# Reading an antibody interface on an EthD domain protein

A tyrosine stands out on the helical face of this EthD domain-containing protein from Sphingomonadales, with an arginine one turn away and acidic side chains nearby. The binder facing it is an antibody Fv. All structures here are predictions, and every outcome is computed from their interfaces, never measured.

The target: MQIKVIYCLTRKEGISRDSFQTYWRGRHAGLVKERAEAIGMVRYVQSHSYDTAMNGAMAAARGGLDGYDGVMEGWWDSEEQAMAALTSPEGQKAMADLLDDEGEFIDFARSPIFMTHEHVIC

The starting Fv: VH: QVQLQQSGAELVKPGASVKISCKASGVTLTGRRINWVKQRPGKGLEWIGQISPETGIVNYNGKFKGKATLTADKSSSTAYMQLSSLSSEDSAVYFCARMVIGDDPEDKYYWGQGTSVTVSS VL: DIQMTQTTSSLSASLGDRVTISCRASQDILDNLNWYQQKPDGTVKLLIYYASNLQSGVPSRFSGSGSGTDYSLTISNLEQEDIATYFCQQDLSPLLTFGGGTKLEIK

Structure prediction before any mutation:
């Protein structure tokens, strides 16, 4: 069964949203491309938050929280395939490299990351 | 003001090793990756590798694997590069540099002054 | 490896001129391009990051442009202190690579 990781990203203190998103789609995305095979990831998508009055309206209608600076989605063909790649020596090094690079721009304490199963409704 | 201060020029014999230091002043090394770059006379710049002092993670240009060893000492805010088995091709100026993101002027890119290494037979 | 090419190795220009230095990447680098100045004494500083962003403290006569594989550094109103060698550098790949440099001289 295909699995998907979702990472809801909050930027580090001391950088703007523009600098965060630029680094994320640039150097970090380049590192993901070079490490994707080692971690077994078969698809990677970045969703970059942008300013629109709709954001405030949607949150106010729900009494909700402020949004994130972006959302990352990564896919594996199965949990078994993900575990095989992620526990390999190459996968472990690749995950360490990615986590180290995330420390340049992501506020880890305010950025939840979790596994999901996709259900396509429309 | 952030500065990266490198150790002085080295004159060494073939086959020896040398260790170049790069000390941060005005800011700590914590949370900032340090890159090392080689420049031979009249040549361009070659990236050697980088070290994250916070995690100890090192990534090398494959051309320098086995030649260069990167370390860091957080307590002294100093990064090091050791070059082993020196030959005439290792004669160059070596730079350390911080190449990090940010809009904050205090987090911008900075280069050390360079360390000249001369390998003489 | 991403190769960075600066086809012009040296350039001569007069004070007050507008100068453009070109840089080409071997593949799309998604604006992950930096420009550096190396003065004759060997000191290196960043001028432009992410293709077009001016580093703090750099004179506004410097500007960067381009996208994809083709990038340029422009110096308007050339001044004496602009005598230097200019390098482009990509940081999309974890293996950082530099252009060969363009040496700028003033007539």
């Amino acid at each position: 069964m295909q699995i998907k990781v979702i990472y809801c990203l909050t930027r580090k203190e001391g950088i703007s949203r523009d600098s965060f998103q630029t680094y994320w789609r640039g150097r970090h995305a380049g590192l993901v491309k070079e490490r994707a095979e080692a971690i077994g990831m078969v698809r990677y998508v970045q969703s970059h938050s942008y300013d629109t009055a709709m954001n405030g309206a949607m949150a106010a209608a729900r009494g909700g929280l402020d949004g994130y600076d972006g959302v990352m989605e990564g896919w594996w063909d199965s949990e078994e395939q993900a575990m095989a790649a992620l526990t390999s020596p190459e996968g472990q090094k690749a995950m360490a490299d990615l986590l180290d690079d995330e420390g340049e721009f992501i506020d880890f304490a305010r950025s939840p990351i979790f596994m999901t199963h996709e259900h396509v409704i429309c | 003001q952030v500065q990266l201060q490198q150790s002085g020029a080295e004159l060494v014999k073939p086959g020896a090793s040398v260790k170049i230091s790069c000390k941060a002043s005005g800011v700590t090394l914590t949370g900032r990756r340090i890159n090392w770059v080689k420049q031979r006379p009249g040549k361009g710049l070659e990236w050697i590798g980088q070290i994250s002092p916070e995690t100890g993670i090192v990534n090398y240009n494959g051309k320098f694997k086995g030649k260069a060893t990167l370390t860091a000492d957080k307590s002294s805010s100093t990064a090091y590069m050791q070059l082993s088995s020196l030959s005439s091709e290792d004669s160059a100026v070596y730079f350390c540099a911080r190449m990090v993101i940010g809009d904050d002027p205090e987090d911008k890119y900075y280069w050390g002054q360079g360390t000249s290494v001369t390998v003489s037979s | 490896d991403i190769q960075m090419t600066q086809t012009t190795s040296s350039l001569s220009a007069s004070l007050g001129d507008r100068v453009t230095i070109s840089c080409r990447a071997s593949q799309d680098i998604l604006d992950n391009l930096n420009w550096y100045q190396q003065k004759p004494d060997g000191t290196v500083k960043l001028l432009i990051y992410y293709a077009s962003n001016l580093q703090s403290g750099v004179p506004s006569r410097f500007s960067g442009s381009g996208s994809g594989t083709d990038y340029s550094l422009t110096i308007s109103n050339l001044e004496q202190e602009d005598i230097a060698t200019y390098f482009c550098q990509q940081d999309l790949s974890p293996l950082l690579t530099f252009g060969g440099g363009t040496k700028l001289e003033i007539k």

H: and L: mark heavy- and light-chain residues, numbered sequentially along each chain, and target residues have no prefix. Each trial mutates the template, the best design so far, and is compared with it.

## Around R27 and D100

What happens with H:R33F+L:S93F? The pair is disfavored by the calculation. In the template, H:R33 in CDR-H1 hydrogen-bonds to Y23 and forms salt bridges with D101 and E104, while L:S93 in CDR-L3 hydrogen-bonds to R27 and E34. Phenylalanine has no polar group to continue this side-chain bonding, which may be the cost, but the variant cannot be placed reliably.

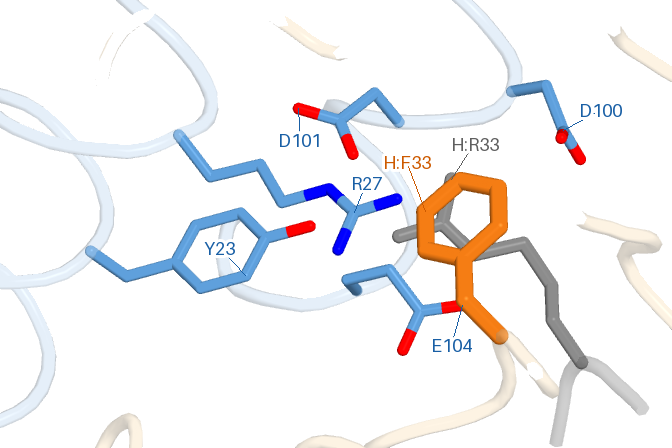
H:R33F is shown near Y23, R27, D101 and E104, with the old side chain gray, the new one orange and target residues blue. Each close-up shows one of several predicted models, with close polar atoms joined by dashes; the text goes by what most predictions agree on, which may be fewer bonds.

How does L:L96F fare, also in CDR-L3? It is predicted to be beneficial and becomes the template. The leucine only grazes R27, and the phenylalanine makes no consistent contact. Elsewhere, H:R33 gains a salt bridge with D100 and the H:V58 backbone a hydrogen bond to K93, so the benefit may be indirect.

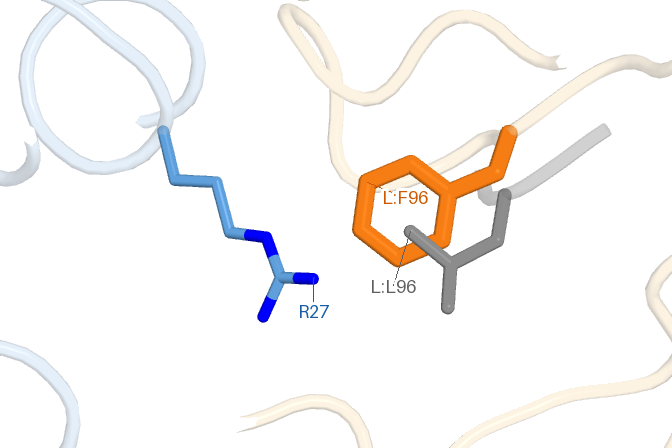
L:L96F is shown with R27.

And H:S52N, in CDR-H2? This is predicted to be harmful. The serine hydrogen-bonds to D100, whereas the variant has no dependable modelled arrangement. Asparagine can also donate hydrogen bonds, so its extra size is a plausible problem.

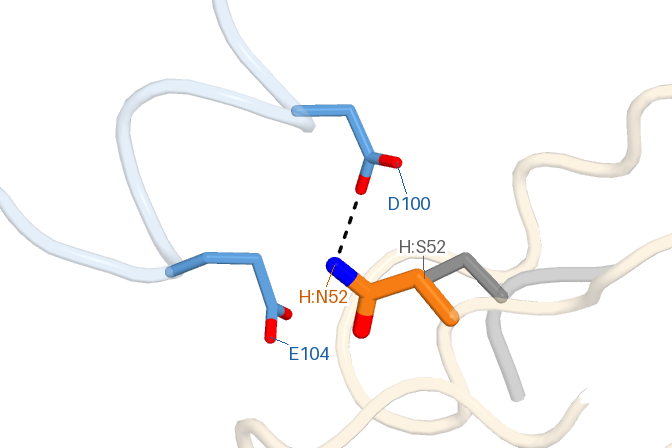
H:S52N is shown with D100 and E104.

## The Y23 patch and the light-chain rim

What of H:R33L+L:Y50K+L:P94T? The calculation disfavors it. In the template, H:R33 pairs with D100 and D101, L:Y50 in CDR-L2 rests on T22, and L:P94 in CDR-L3 lies against L31 and E34. A charge and both rings disappear together, and with the variant's placement uncertain, no single mutation can be blamed.

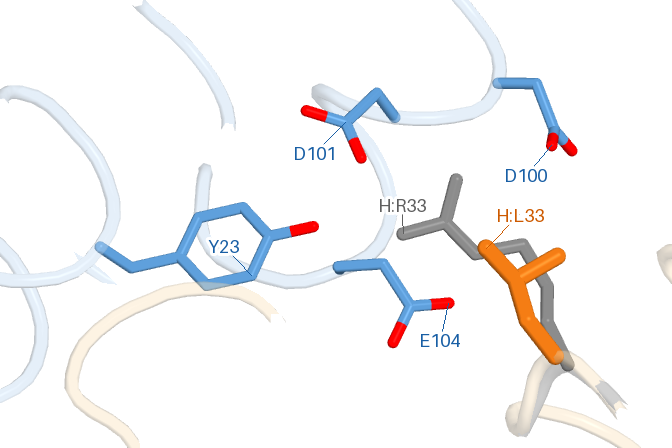
H:R33L, laid onto the earlier design's pose, is shown with Y23, D100, D101 and E104.

Now take H:I101R+L:N32A+L:P94Y: which way does it go? It is predicted to be deleterious. H:I101 in CDR-H3 sits against Y23 and F105, L:N32 in CDR-L1 against G26, and L:P94 against L31 and E34. A charge may suit that aromatic patch poorly, but the new contacts cannot be modelled with confidence.

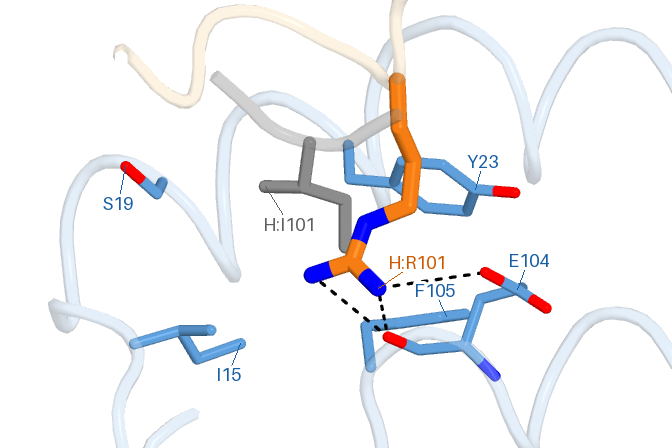
H:I101R is shown with I15, Y23, E104 and F105.

What does H:G31S+H:G102I+L:L92F do? It is favored by the calculation, and all three mutations enter the template. H:G102 has no lasting contact, whereas H:I102 nestles against I15, Y23, E104 and F105. In CDR-L3, L:F92 keeps the leucine's contact with G30 and extends to K33. H:S31 gives up the glycine's faint touch on E104.

Added nonpolar packing plausibly outweighs the hydrogen bonds lost from H:D103 to S16 and S19 and from H:N59 to R35, though this trial cannot divide the credit.

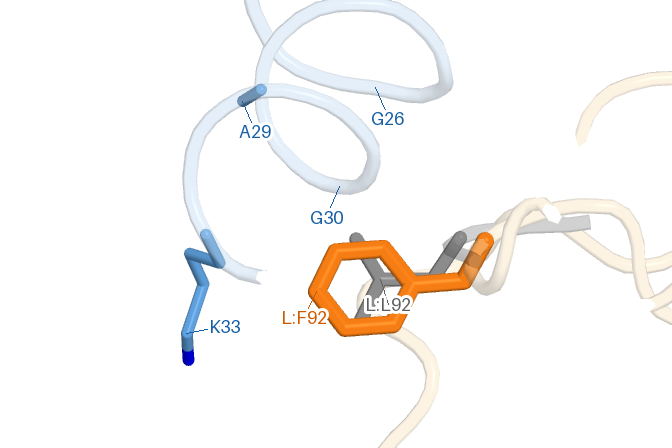
L:L92F is shown with G26, A29, G30 and K33.

## The acidic helix and the I15 edge

What follows from H:N59G in CDR-H2? The mutation is predicted to be harmful. The asparagine hydrogen-bonds to K93 and D97, since an amide can both accept and donate. Glycine does neither job here, and the neighboring H:V58 backbone bond to K93 also goes. The amide appears to hold this stretch against the helix.

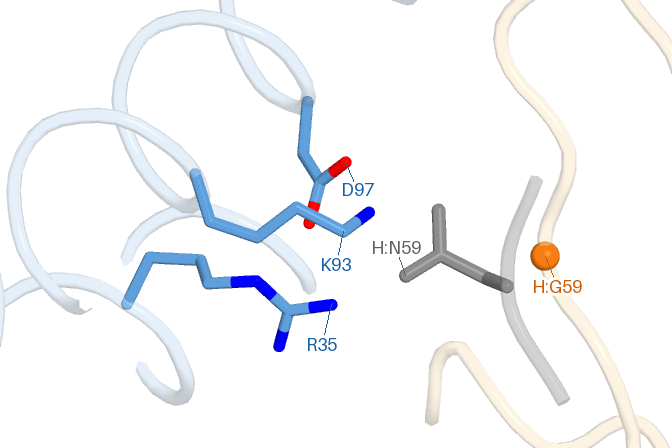
H:N59G is shown with R35, K93 and D97.

How about H:R33Y+H:I57N? The pair is predicted to be helpful and is carried forward. H:R33 bridges to D100, D101 and E104 but lies near the like-charged R27. H:Y33 removes that repulsion, hydrogen-bonds to the side chain and backbone of D101, and leans on E104. In CDR-H2, H:I57 merely rests on A96 and D100, while H:N57 hydrogen-bonds to K93, D97 and D100.

H:Q50 gains a hydrogen bond to R27, as those from H:S52 to D100 and L:Y50 to R25 lapse. Neutral polar groups seem to suit these mixed charges, although neither mutation is tested alone.

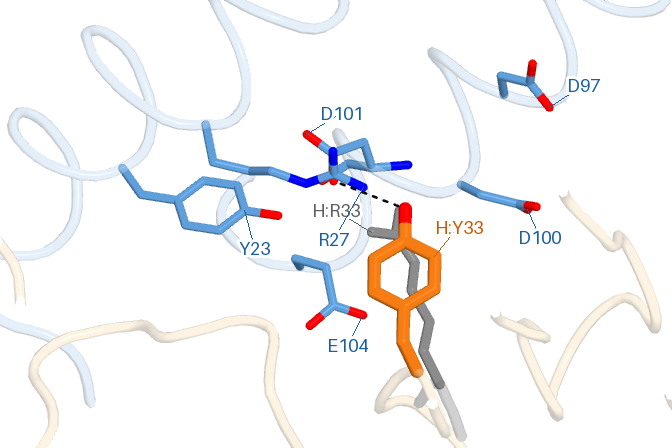
H:R33Y is shown with Y23, R27, D100, D101 and E104.

Where does H:D104I in CDR-H3 lead? It is disfavored by the calculation. The aspartate lies against I15, yet isoleucine, seemingly the better chemical match, fails to keep that contact. The H:D103 backbone bond to S19 and the H:Q50 bond to R27 vanish too, despite new contacts from H:S52 and L:Y50. Perhaps the aspartate helps shape the loop.

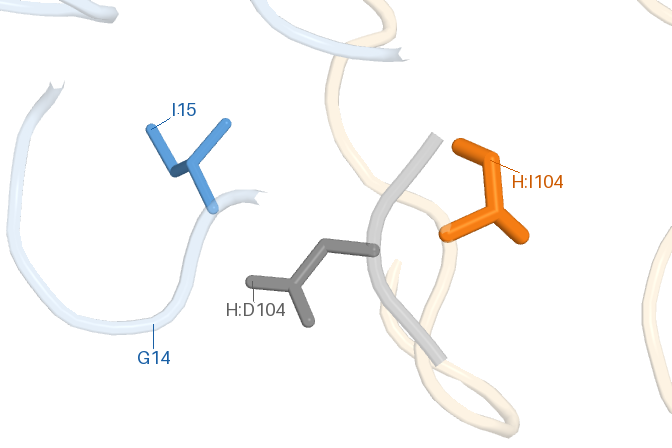
H:D104I is shown with G14 and I15.

What is the verdict on H:S31K+H:N57F+H:N59R? It is predicted to be strongly deleterious. H:K31, like the serine, only brushes E104. H:F57 replaces the asparagine's hydrogen bonds with packing on A96, D97 and D100. H:R59 forms salt bridges with D97 and D100 but approaches R27. Both asparagine bonds to K93 are gone, as is the H:V58 backbone bond, and the new salt bridges apparently cannot compensate.

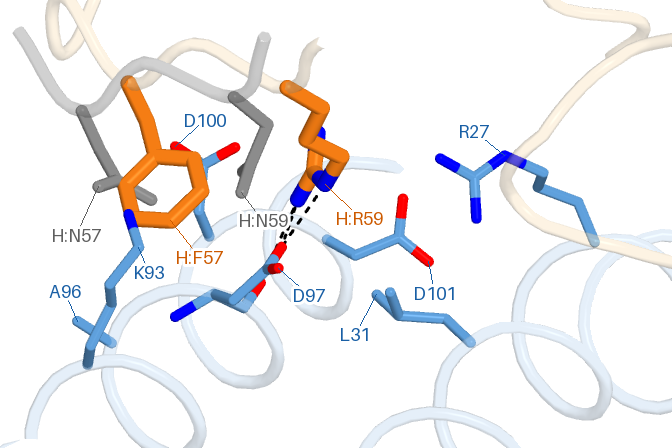
H:N59R+H:N57F is shown with R27, K93, A96, D97 and D100.

What should we expect of H:S52N+L:F92L? The calculation strongly disfavors it. L:L92 retains G30 but falls short of K33. H:N52 hydrogen-bonds to D100, which the serine now scarcely reaches, while H:Y33 shifts to D100 and leaves D101 and E104. A bond gained locally may thus disturb a neighbor, consistent with the earlier result for H:S52N alone.

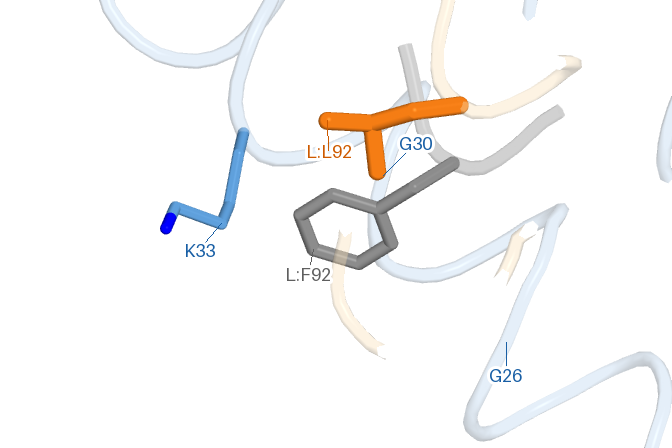
L:F92L is shown with G26, G30 and K33.

And if CDR-H2 takes H:T55R+H:N57Y+H:V58I? This is predicted to be very harmful. H:T55 hydrogen-bonds to D100, and its replacement forms salt bridges with D100 and E104. H:Y57 bonds to D97 and lies along A96 and D100, but lacks the asparagine's link to K93. H:I58 loses the backbone bond to K93, and the unchanged H:N59 releases K93 and D97. Bulkier residues seem to pull this network apart.

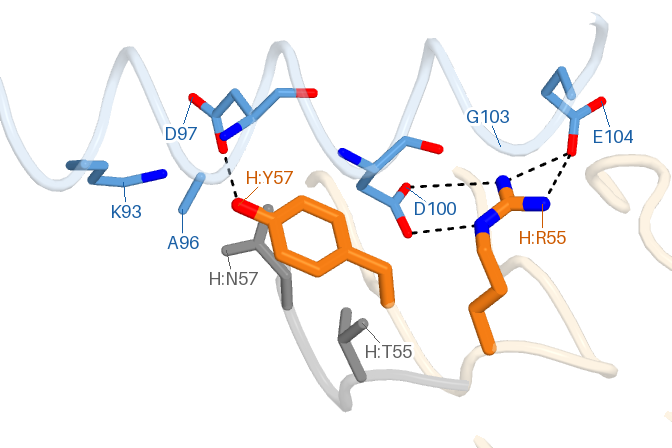
H:N57Y+H:T55R is shown with K93, A96, D97, D100 and E104.

## The loops facing I15, Y23 and E104

How does H:S31Y+H:N59E+H:I102V compare? It is strongly disfavored by the calculation. H:Y31 reaches G103, where the serine only skims E104. H:E59 trades hydrogen bonds to K93 and D97 for a salt bridge with R35, and brings its negative charge close to D97. H:V102 leaves I15 and Y23 and just grazes S19. H:R32 also loses its salt bridge with E104, so several explanations compete.

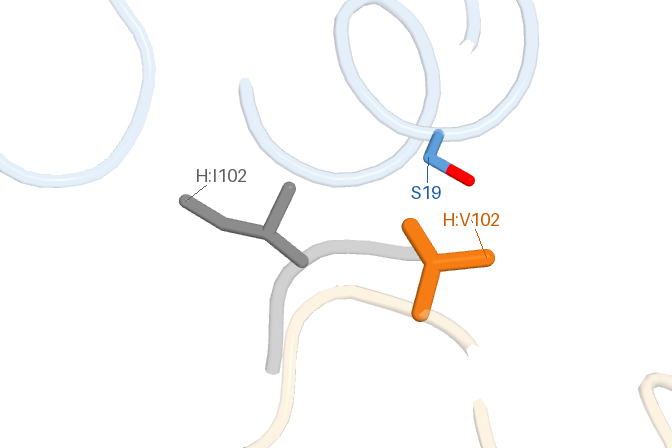
H:I102V is shown with S19, with the old binder laid onto the new pose.

What about H:R32F+H:I102V? The pair is predicted to be deleterious. This time the valine keeps the isoleucine's contacts with I15 and Y23. In CDR-H1, however, H:F32 finds no stable partner in place of the arginine's salt bridge with E104. The H:D103 bond to S19 goes, while L:S93 gains one to E34. The missing salt bridge is a likely contributor, though it is not isolated.

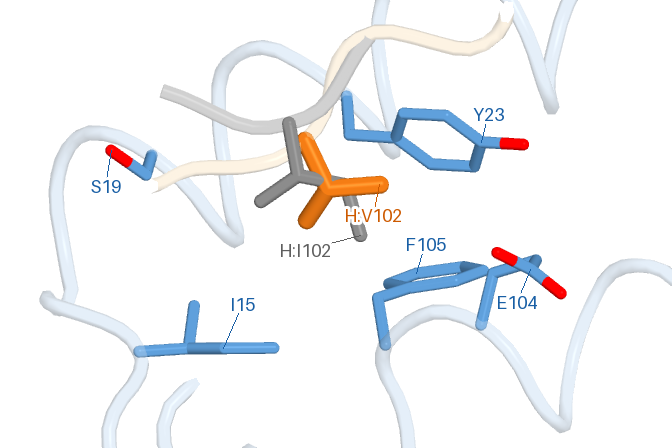
H:I102V is shown with I15, S19, Y23, E104 and F105.

What comes of H:V58E+H:I101L+L:P94Y? It is predicted to be highly deleterious. H:E58 preserves the backbone bond to K93, and H:L101 settles on Y23, which the isoleucine now hardly contacts. L:Y94 keeps the proline's contact with L31 but exchanges E34 for R27, and L:S93 gains hydrogen bonds to R27 and E34. The H:R32 salt bridge with E104 is lost again, but the contacts do not clearly explain so large a setback.

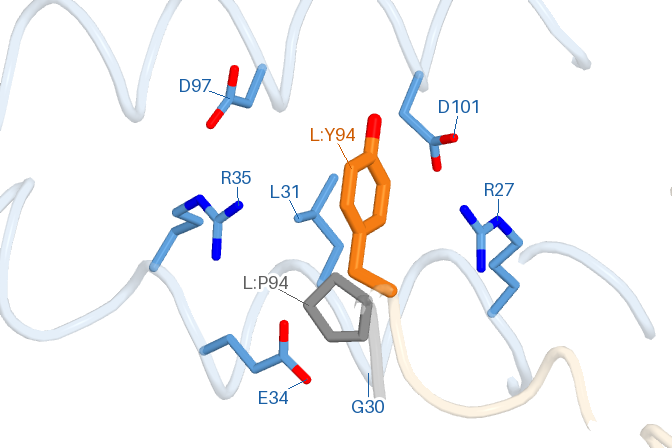
L:P94Y is shown with R27, G30, L31 and E34.

How does CDR-H1 respond to H:R32Y+H:Y33H? The change is predicted to be severely harmful. H:Y32 offers only a glancing touch in place of the salt bridge with E104. H:H33 rests on D100 without the tyrosine's hydrogen bonds to D101, perhaps because its ring is too short. The H:Q50 bond to R27 and the H:D103 bond to S19 also disappear, despite new packing from H:V100 and L:D91.

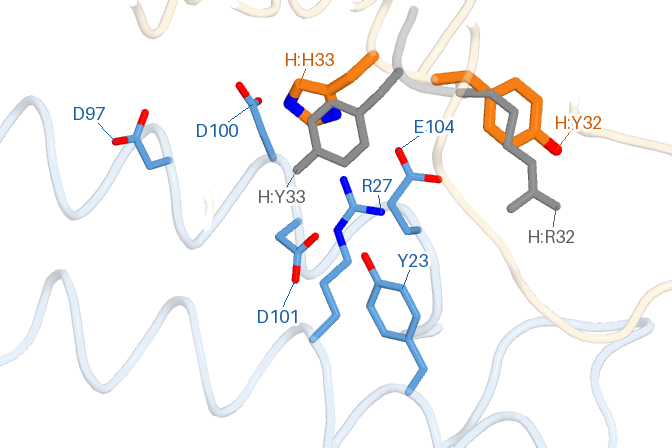
H:Y33H+H:R32Y is shown with R27, D100, D101 and E104.

## What the target asks of a binder

The best design overall carries H:G31S+H:R33Y+H:I57N+H:G102I+L:L92F+L:L96F. The calculation favors it strongly over the start, and its modelled interface is moderately confident.

Its sequence: VH: QVQLQQSGAELVKPGASVKISCKASGVTLTSRYINWVKQRPGKGLEWIGQISPETGNVNYNGKFKGKATLTADKSSSTAYMQLSSLSSEDSAVYFCARMVIIDDPEDKYYWGQGTSVTVSS VL: DIQMTQTTSSLSASLGDRVTISCRASQDILDNLNWYQQKPDGTVKLLIYYASNLQSGVPSRFSGSGSGTDYSLTISNLEQEDIATYFCQQDFSPLFTFGGGTKLEIK

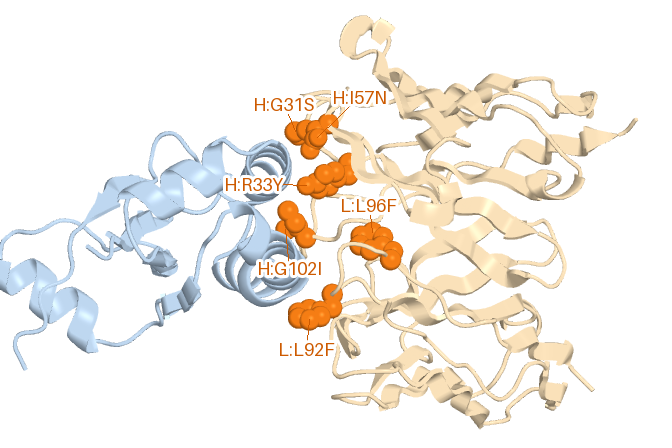
The whole final complex is shown with the target pale blue, the binder pale orange and side chains that differ from the start as orange spheres.

Along the helix from K93 to E104, the predictions favor compact, neutral hydrogen-bonding side chains: H:N57 and H:N59 spanning K93 and D97, H:T55 at D100, and a small H:S52 beside them. They also favor H:Y33 reaching D101 and a positive H:R32 opposite E104.

Elsewhere they favor packing, with H:I102 on I15 and Y23, L:F92 across G30 and K33, L:P94 on L31 and E34, and L:F96, which in the final model lies against R27.

The predictions argue against removing the H:N59 amide, enlarging H:S52 to asparagine or replacing H:D104 with isoleucine, each tested alone. More tentatively, because the evidence comes from combined mutations, they discourage bulky or charged replacements in CDR-H2, a charge in the Y23 patch, and loss of the salt bridge with E104.